Client: My target is a DUF151 domain-containing protein, and I have a 67-residue minibinder for it.

Target sequence: MDVLIDSIRAVETPTGMVPVVLLAPRDDPESEAVFAIYVGVDEARSIARGQDAVDLPRPFTHDLFLDAIEELGGRVATVAVSDLEEGTYYADLELDTPRTEASLDARPSDAIALAARTGAPIAVDDDLFESESQNRQEFEDLAEIRELMRHE

Starting design: MSEKEKKLIELKQELKELASELGDDDFFEKVKDMSLEELAAFAHKNYIKYQKYGRIFFKLFFIEAYQ

Folding the sequences together gives this model.
Amino acid sequence: MDVLIDSIRAVETPTGMVPVVLLAPRDDPESEAVFAIYVGVDEARSIARGQDAVDLPRPFTHDLFLDAIEELGGRVATVAVSDLEEGTYYADLELDTPRTEASLDARPSDAIALAARTGAPIAVDDDLFESESQNRQEFEDLAEIRELMRHE
Amino acid sequence: MSEKEKKLIELKQELKELASELGDDDFFEKVKDMSLEELAAFAHKNYIKYQKYGRIFFKLFFIEAYQ
């Protein structure tokens, strides 16, 4: 299933901020069903920066990684999220390069951060989305990460 | 029984059922005897790794945030 980044939200606890990335169906962005990927604060910031196309004097790790891919003549072709074992997710990062096509195993947060920067398609395995999607209402009361980052 | 204790029992039942569904009995053995504070600390450390448990961990984070 092709998806897009719907929002990046978080709950603030006394122990710390707990972010979640919500993925909505590309062909039905207003769907009640969303797919949640739970991430760390630094990963959530990187994804939000990628969406906002923020340039910094010193590249963030994902910016540097993308620069390296580009210097070698490659591009990010697609990102695909699937389950692994014991409730873990992984992502296939598909690259097009002048010599070959390459597939790398990545954390979903890293792959999504690259997709946010490049506009590369994101997909979630159909069976995974069907079994693990949640109702959008469950997240409506969470603040968006951008609001929390502005007030820090 | 307090409201916090009722919520903890309910969350542990949800964790047990999900662990069984995933075939991960070792997961529930780790958490079954934890206090609410211990479970919250465990969840903060582990929620990124255990994505399918995330909706249960978020219920715990909501309790932590709004208590």

How does the binder sit?

Consultant: All the structures and binding effects here are predicted by computation, not measured in a laboratory. The binder presents its third and fourth helices. Its Tyr47, Ile48 and Gln51 lie against the target's Tyr38 and Val39, while its Lys52 reaches target Asp83, Gly87 and Tyr89. Further along, binder Phe58, Phe61 and Phe62 meet a hydrophobic surface that includes target Val11, Val18 and Leu142. Binder His44 and Glu64 flank the target's turn from Thr13 to Thr15.

Client: What does Phe58Leu do? This helix 4 phenylalanine packs against the target's Val11, Val18, Val20, Tyr38 and Leu142.

Consultant: Predicted affinity rises sharply, and this variant becomes the current lead. Leu58 keeps target Leu142, trading the other partners for Phe139. Binder Gly54 gains a backbone hydrogen bond to target Tyr38, and binder Phe61 reaches target Val11. Binder Asp24 no longer sits close to the like-charged target Glu86, though binder Arg55 loses its bond to the target's Glu132 backbone. The smaller hydrophobic side chain may let the helix settle more comfortably.

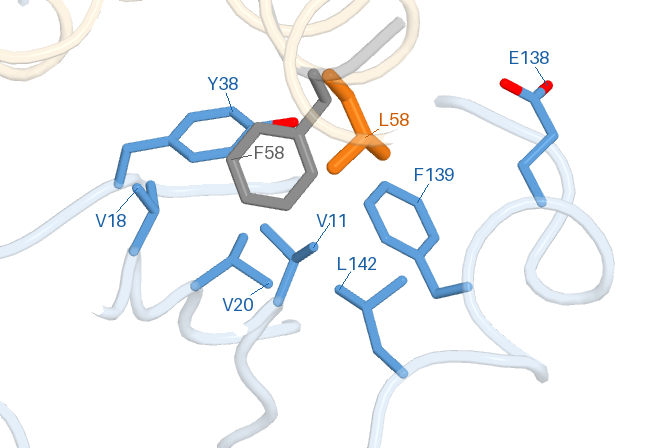
Phe58Leu near target Val18, Tyr38, Phe139 and Leu142, with the old side chain gray, the new one orange and target residues blue. Here and below, any dashes link polar atoms that lie close in one sampled model; the discussion ignores those that don't recur across predictions.

Client: With Leu58 in place, what about Phe61Met? That ring rests on target Val11 and Val18.

Consultant: The result is a predicted loss. Met61 holds only target Val18, and binder His44 shifts from target Thr13 to Val18. A flexible chain probably covers the valines less well than a broad ring.

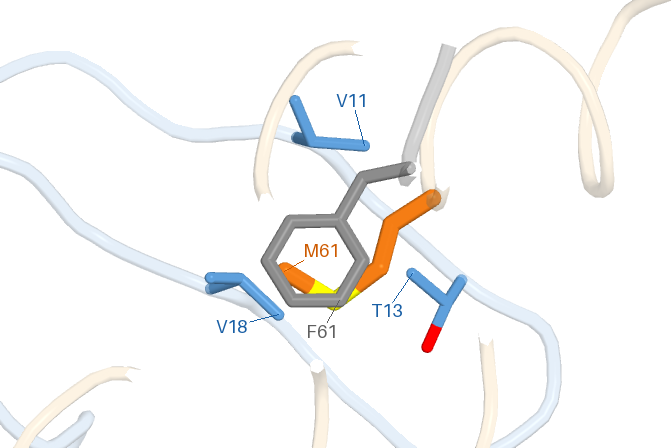
Phe61Met beside target Val11, Thr13 and Val18.

Client: Glu64, also in helix 4, hydrogen-bonds to target Thr13 and Thr15 and touches Pro14. What happens with Glu64Gln?

Consultant: Predicted affinity falls. Gln64 retains only the proline contact, and binder His44 also lets go of target Thr13. The charged carboxylate is likely a better acceptor for threonine hydroxyls than the neutral amide.

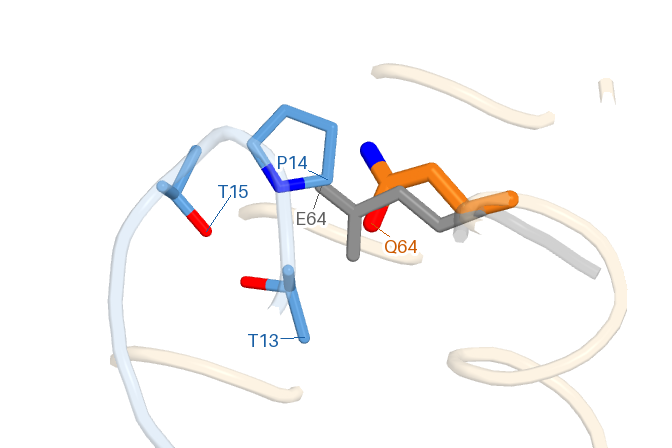
Glu64Gln at target Thr13, Pro14 and Thr15.

Client: In helix 3, Tyr47 lies against target Val18, Tyr38 and Val39 and hydrogen-bonds to the Val39 backbone. How does Tyr47Ser fare?

Consultant: It brings a large predicted loss. Ser47 touches just target Tyr38, and binder His44 moves from target Thr13 toward Thr15 and Met17. Serine has a hydroxyl, but presumably lacks the reach to make the same bond and the bulk to fill the space.

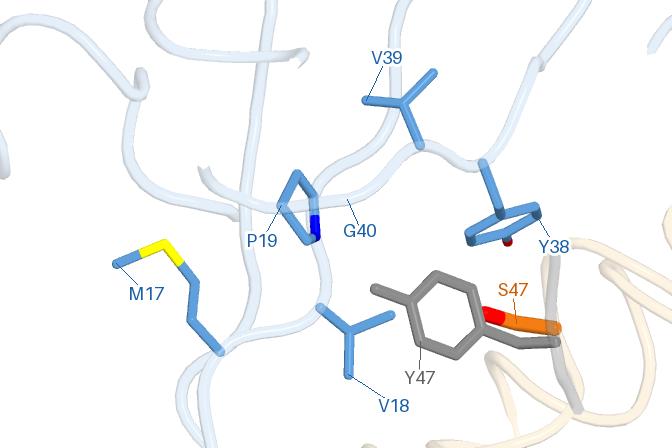
Tyr47Ser with target Val18, Tyr38 and Val39.

Client: And Lys52His? The lysine forms a salt bridge with target Asp83, shares a backbone hydrogen bond with Gly87, and contacts Tyr89 and Glu132.

Consultant: Predicted affinity drops. His52 rests against target Leu84 and Gly87, with neither the salt bridge nor the backbone bond. Shorter and mostly neutral, histidine seems a poorer match for this acidic patch.

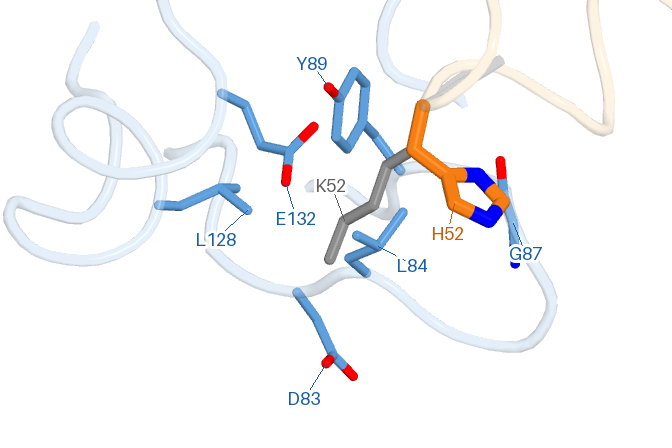
Lys52His among target Asp83, Leu84, Gly87, Tyr89 and Glu132.

Client: Its neighbor Gln51 hydrogen-bonds to the backbones of target Tyr38 and Gly87 and nestles against Tyr38, Thr88 and Tyr89. What about Gln51Glu?

Consultant: The predicted loss is large. No reliable binding arrangement emerges, so new contacts cannot be described. Glutamate keeps the shape, but its side chain cannot donate a hydrogen bond, and it might bury a charge beside a backbone carbonyl.

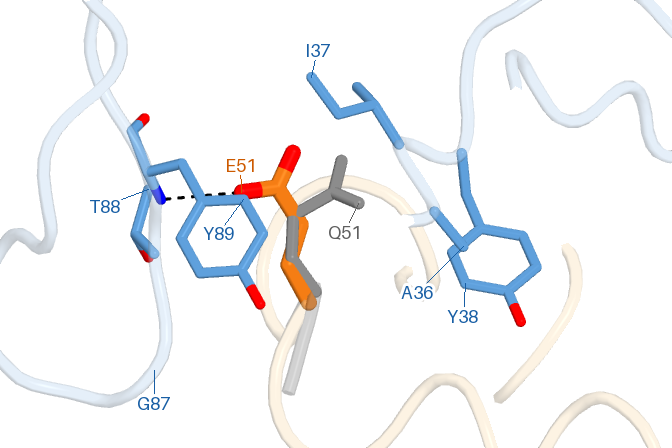
Gln51Glu with target Tyr38, Gly87, Thr88 and Tyr89.

Client: Leu22, in helix 1, has no consistent contact with the target. What does Leu22Asn do?

Consultant: Predicted affinity falls steeply. Asn22 makes no lasting contact either, yet binder Lys49 loses its backbone hydrogen bond to target Thr88, and binder Lys52 loses its salt bridge to target Asp83. Leucine may support the binder's own helical packing, which a polar residue could unsettle.

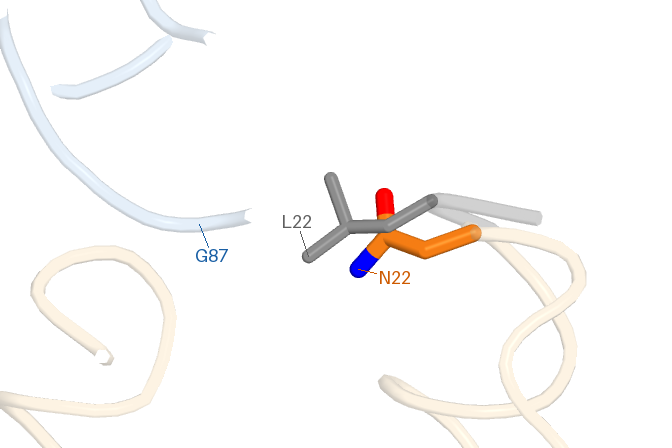
Leu22Asn shown with target Gly87.

Client: Tyr53, in helix 4, also lacks a regular partner on the target. How about Tyr53Asp?

Consultant: That gives a large predicted loss, and the binder can no longer be placed with confidence. The contacts do not explain it. Perhaps the ring supports the fold, or aspartate, a poor helix former, disturbs its neighbors.

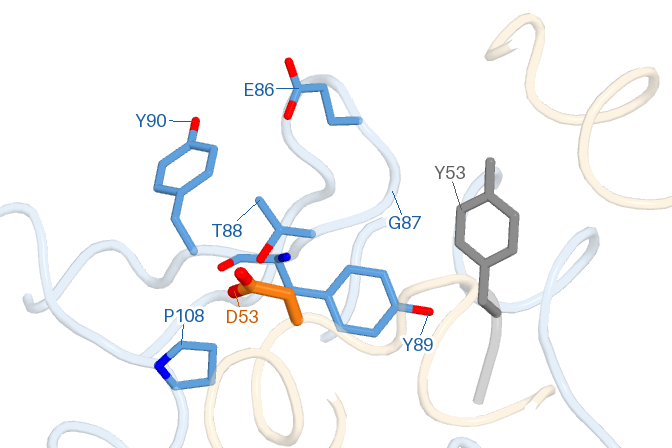
Tyr53Asp laid onto the earlier design's pose, near target Glu86, Gly87, Thr88 and Tyr89.

Client: Back at Tyr47, with its hold on target Val18, Tyr38 and Val39, what does Tyr47Val give?

Consultant: Predicted affinity declines, though less than with serine. Val47 contacts only target Tyr38, and binder Glu64 loses its hydrogen bond to target Thr15. Valine probably preserves some hydrophobic bulk, but it cannot replace the tyrosine's bond to the target backbone.

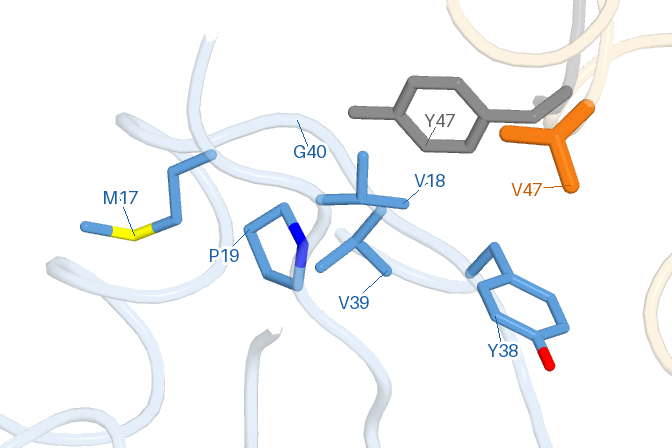
Tyr47Val beside target Val18, Tyr38 and Val39.

Client: In the current lead, Arg55 of helix 4 forms a salt bridge with target Glu132. What happens with Arg55Tyr?

Consultant: A predicted loss follows. Tyr55 lies against target Glu138 and Phe139, and its backbone bonds to target Tyr38, while binder Gly54 loses its bond there. The added packing apparently fails to repay the lost charge pair.

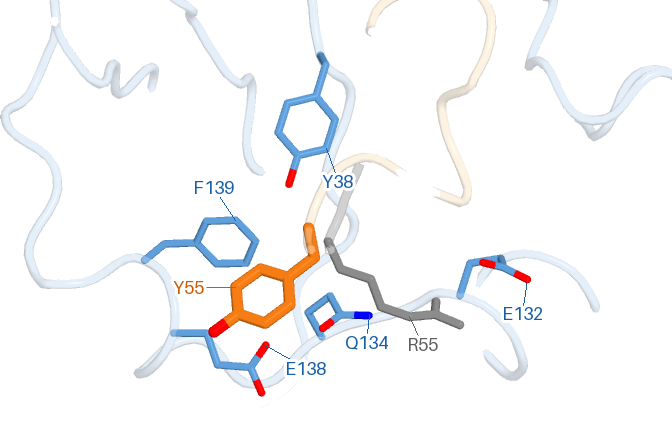
Arg55Tyr among target Tyr38, Glu132, Glu138 and Phe139.

Client: What about Tyr47Gly, removing the side chain that meets target Val18, Tyr38 and Val39?

Consultant: Predicted affinity drops sharply. Gly47 has no persistent target contact, and binder His44 and Glu64 both lose packing against target Thr13, as they do with serine. The change likely leaves a gap, and glycine may also loosen the helix.

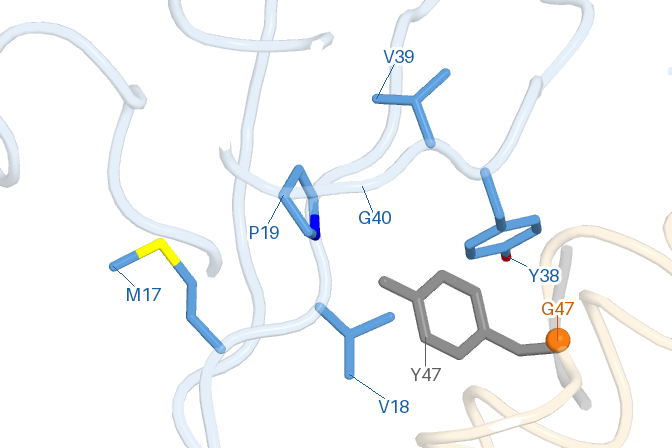
Tyr47Gly with target Val18, Tyr38 and Val39.

Client: Next door, Ile48 leans on target Val39. How does Ile48Asn do?

Consultant: The variant suffers a large predicted loss. Asn48 only grazes target Tyr38 and Val39. A polar amide probably cannot stand in for the hydrophobic contact with valine, however modest that contact looks.

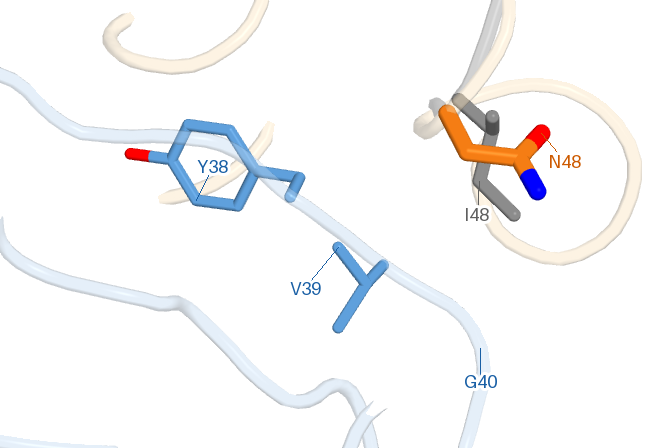
Ile48Asn next to target Tyr38, Val39 and Gly40.

Client: And Gln51Arg, replacing the glutamine that links the backbones of target Tyr38 and Gly87?

Consultant: Predicted affinity falls heavily, with no trustworthy placement of the binder. Arginine can donate hydrogen bonds but is longer and charged. Since glutamate also fares badly, the site seems to favor a neutral amide of glutamine's size.

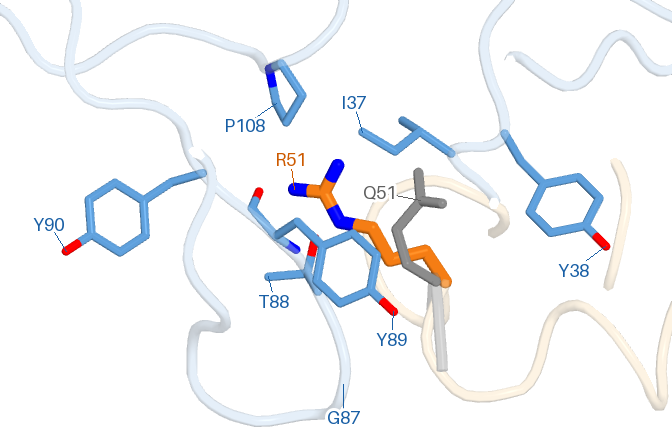
Gln51Arg laid onto the earlier design's pose, among target Ile37, Tyr38, Gly87 and Tyr89.

Client: Gly54, in helix 4, hydrogen-bonds through its backbone to target Tyr38. What does Gly54Asp do?

Consultant: It produces a large predicted loss. Asp54 presses against target Tyr38 without that bond. Binder Gln51 loses its packing on the same tyrosine, and binder Phe61 leaves target Val11. Having no side chain probably lets the helix approach closely, and aspartate adds both bulk and charge.

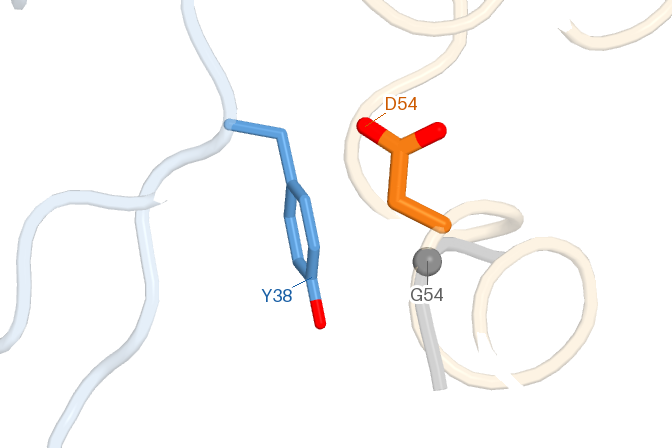
Gly54Asp against target Tyr38.

Client: Returning to Leu22, which has no stable target contact, what about Leu22Val?

Consultant: Predicted affinity goes down, though less than with asparagine. Val22 stays off the target too, while binder Lys52 loses packing against target Asp83 and Tyr89. Both changes suggest an indirect role, with the smaller hydrophobic valine only partly supplying leucine's support.

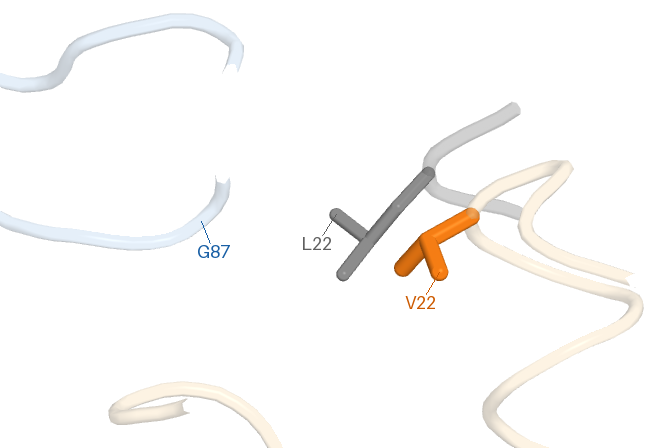
Leu22Val shown with target Gly87.

Client: Asp24 sits in a loop, without a steady target contact in the current lead. What about Asp24Glu?

Consultant: Predicted affinity is essentially unchanged, so the current lead keeps aspartate. The longer Glu24 touches target Glu86, but any benefit may be offset by their shared negative charge.

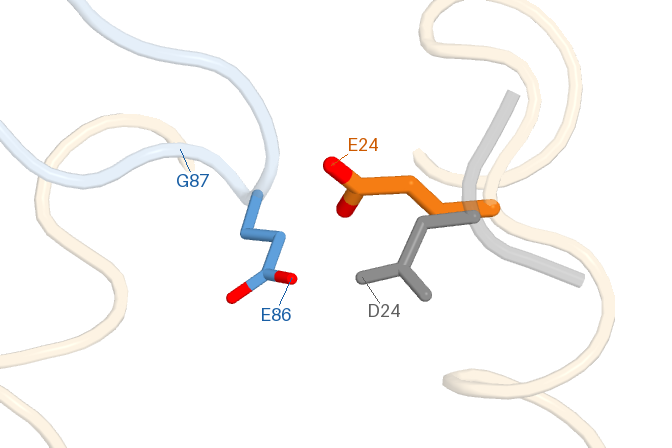
Asp24Glu near target Glu86 and Gly87.

Client: Phe62, in helix 4, rests against target Leu142. How does Phe62Lys fare?

Consultant: It yields a predicted gain, and Lys62 joins Leu58 in the current lead. The lysine gives up target Leu142 but forms a salt bridge with Asp141 and a hydrogen bond to the Glu138 backbone. Binder Tyr66 also gains a hydrogen bond to target Asp141. This acidic edge seems to suit a positive charge better than a ring.

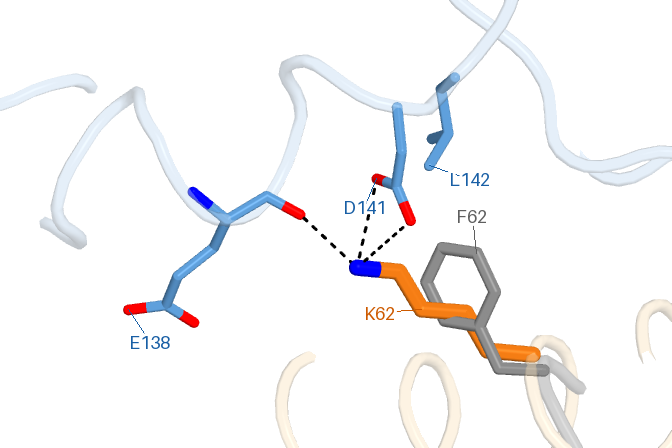
Phe62Lys beside target Glu138, Asp141 and Leu142.

Client: On that background, what about Tyr47Ile? The tyrosine still contacts target Val18 and Tyr38 and bonds to the Val39 backbone.

Consultant: Predicted affinity falls. Ile47 keeps target Val18 and Tyr38 but loses Val39, and binder Gly54 loses its bond to target Tyr38. Like valine, isoleucine costs less than serine or glycine, which suggests that hydrophobic bulk helps but that tyrosine's reach and hydroxyl matter too.

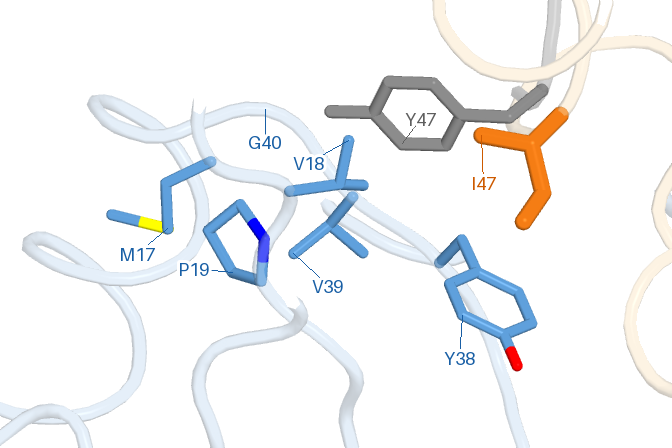
Tyr47Ile with target Val18, Tyr38 and Val39.

Client: Which design comes out best overall?

Consultant: The one carrying Phe58Leu and Phe62Lys. It shows a large predicted gain over the starting design, and its interface is modelled with confidence.

Final design: MSEKEKKLIELKQELKELASELGDDDFFEKVKDMSLEELAAFAHKNYIKYQKYGRIFLKLFKIEAYQ

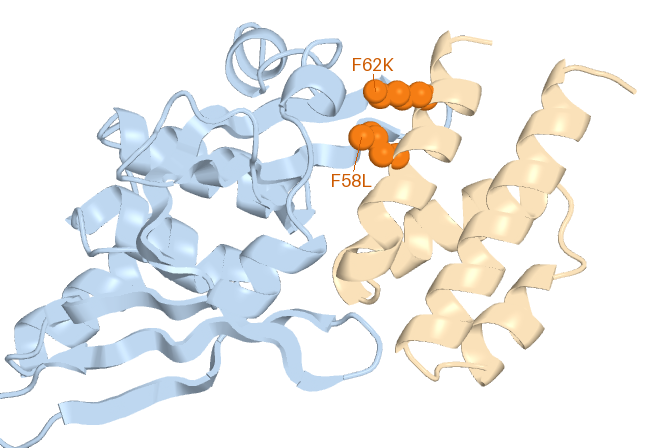
The whole final complex, with the target pale blue, the binder pale orange and the changed side chains, Leu58 and Lys62, as orange spheres.

Client: So what does this target want from a binder?

Consultant: The predictions favor a close fit around target Tyr38 and Val39. On the binder, that means tyrosine at 47 for packing and a backbone hydrogen bond, hydrophobic isoleucine at 48, neutral glutamine at 51 and glycine at 54. The target's hydrophobic surface suits leucine at binder position 58 and an aromatic ring at 61.

Around that core, they favor positive side chains at binder positions 52, 55 and 62, facing target Asp83, Glu132 and Asp141 respectively. Binder Glu64 supplies a carboxylate for the target's threonine-flanked turn.

They argue against shrinking binder Tyr47, putting charge at 51 or 54, or making 48 polar. Binder Leu22 and Tyr53 are also best kept: even without steady target contacts, the changes tried there lower predicted affinity.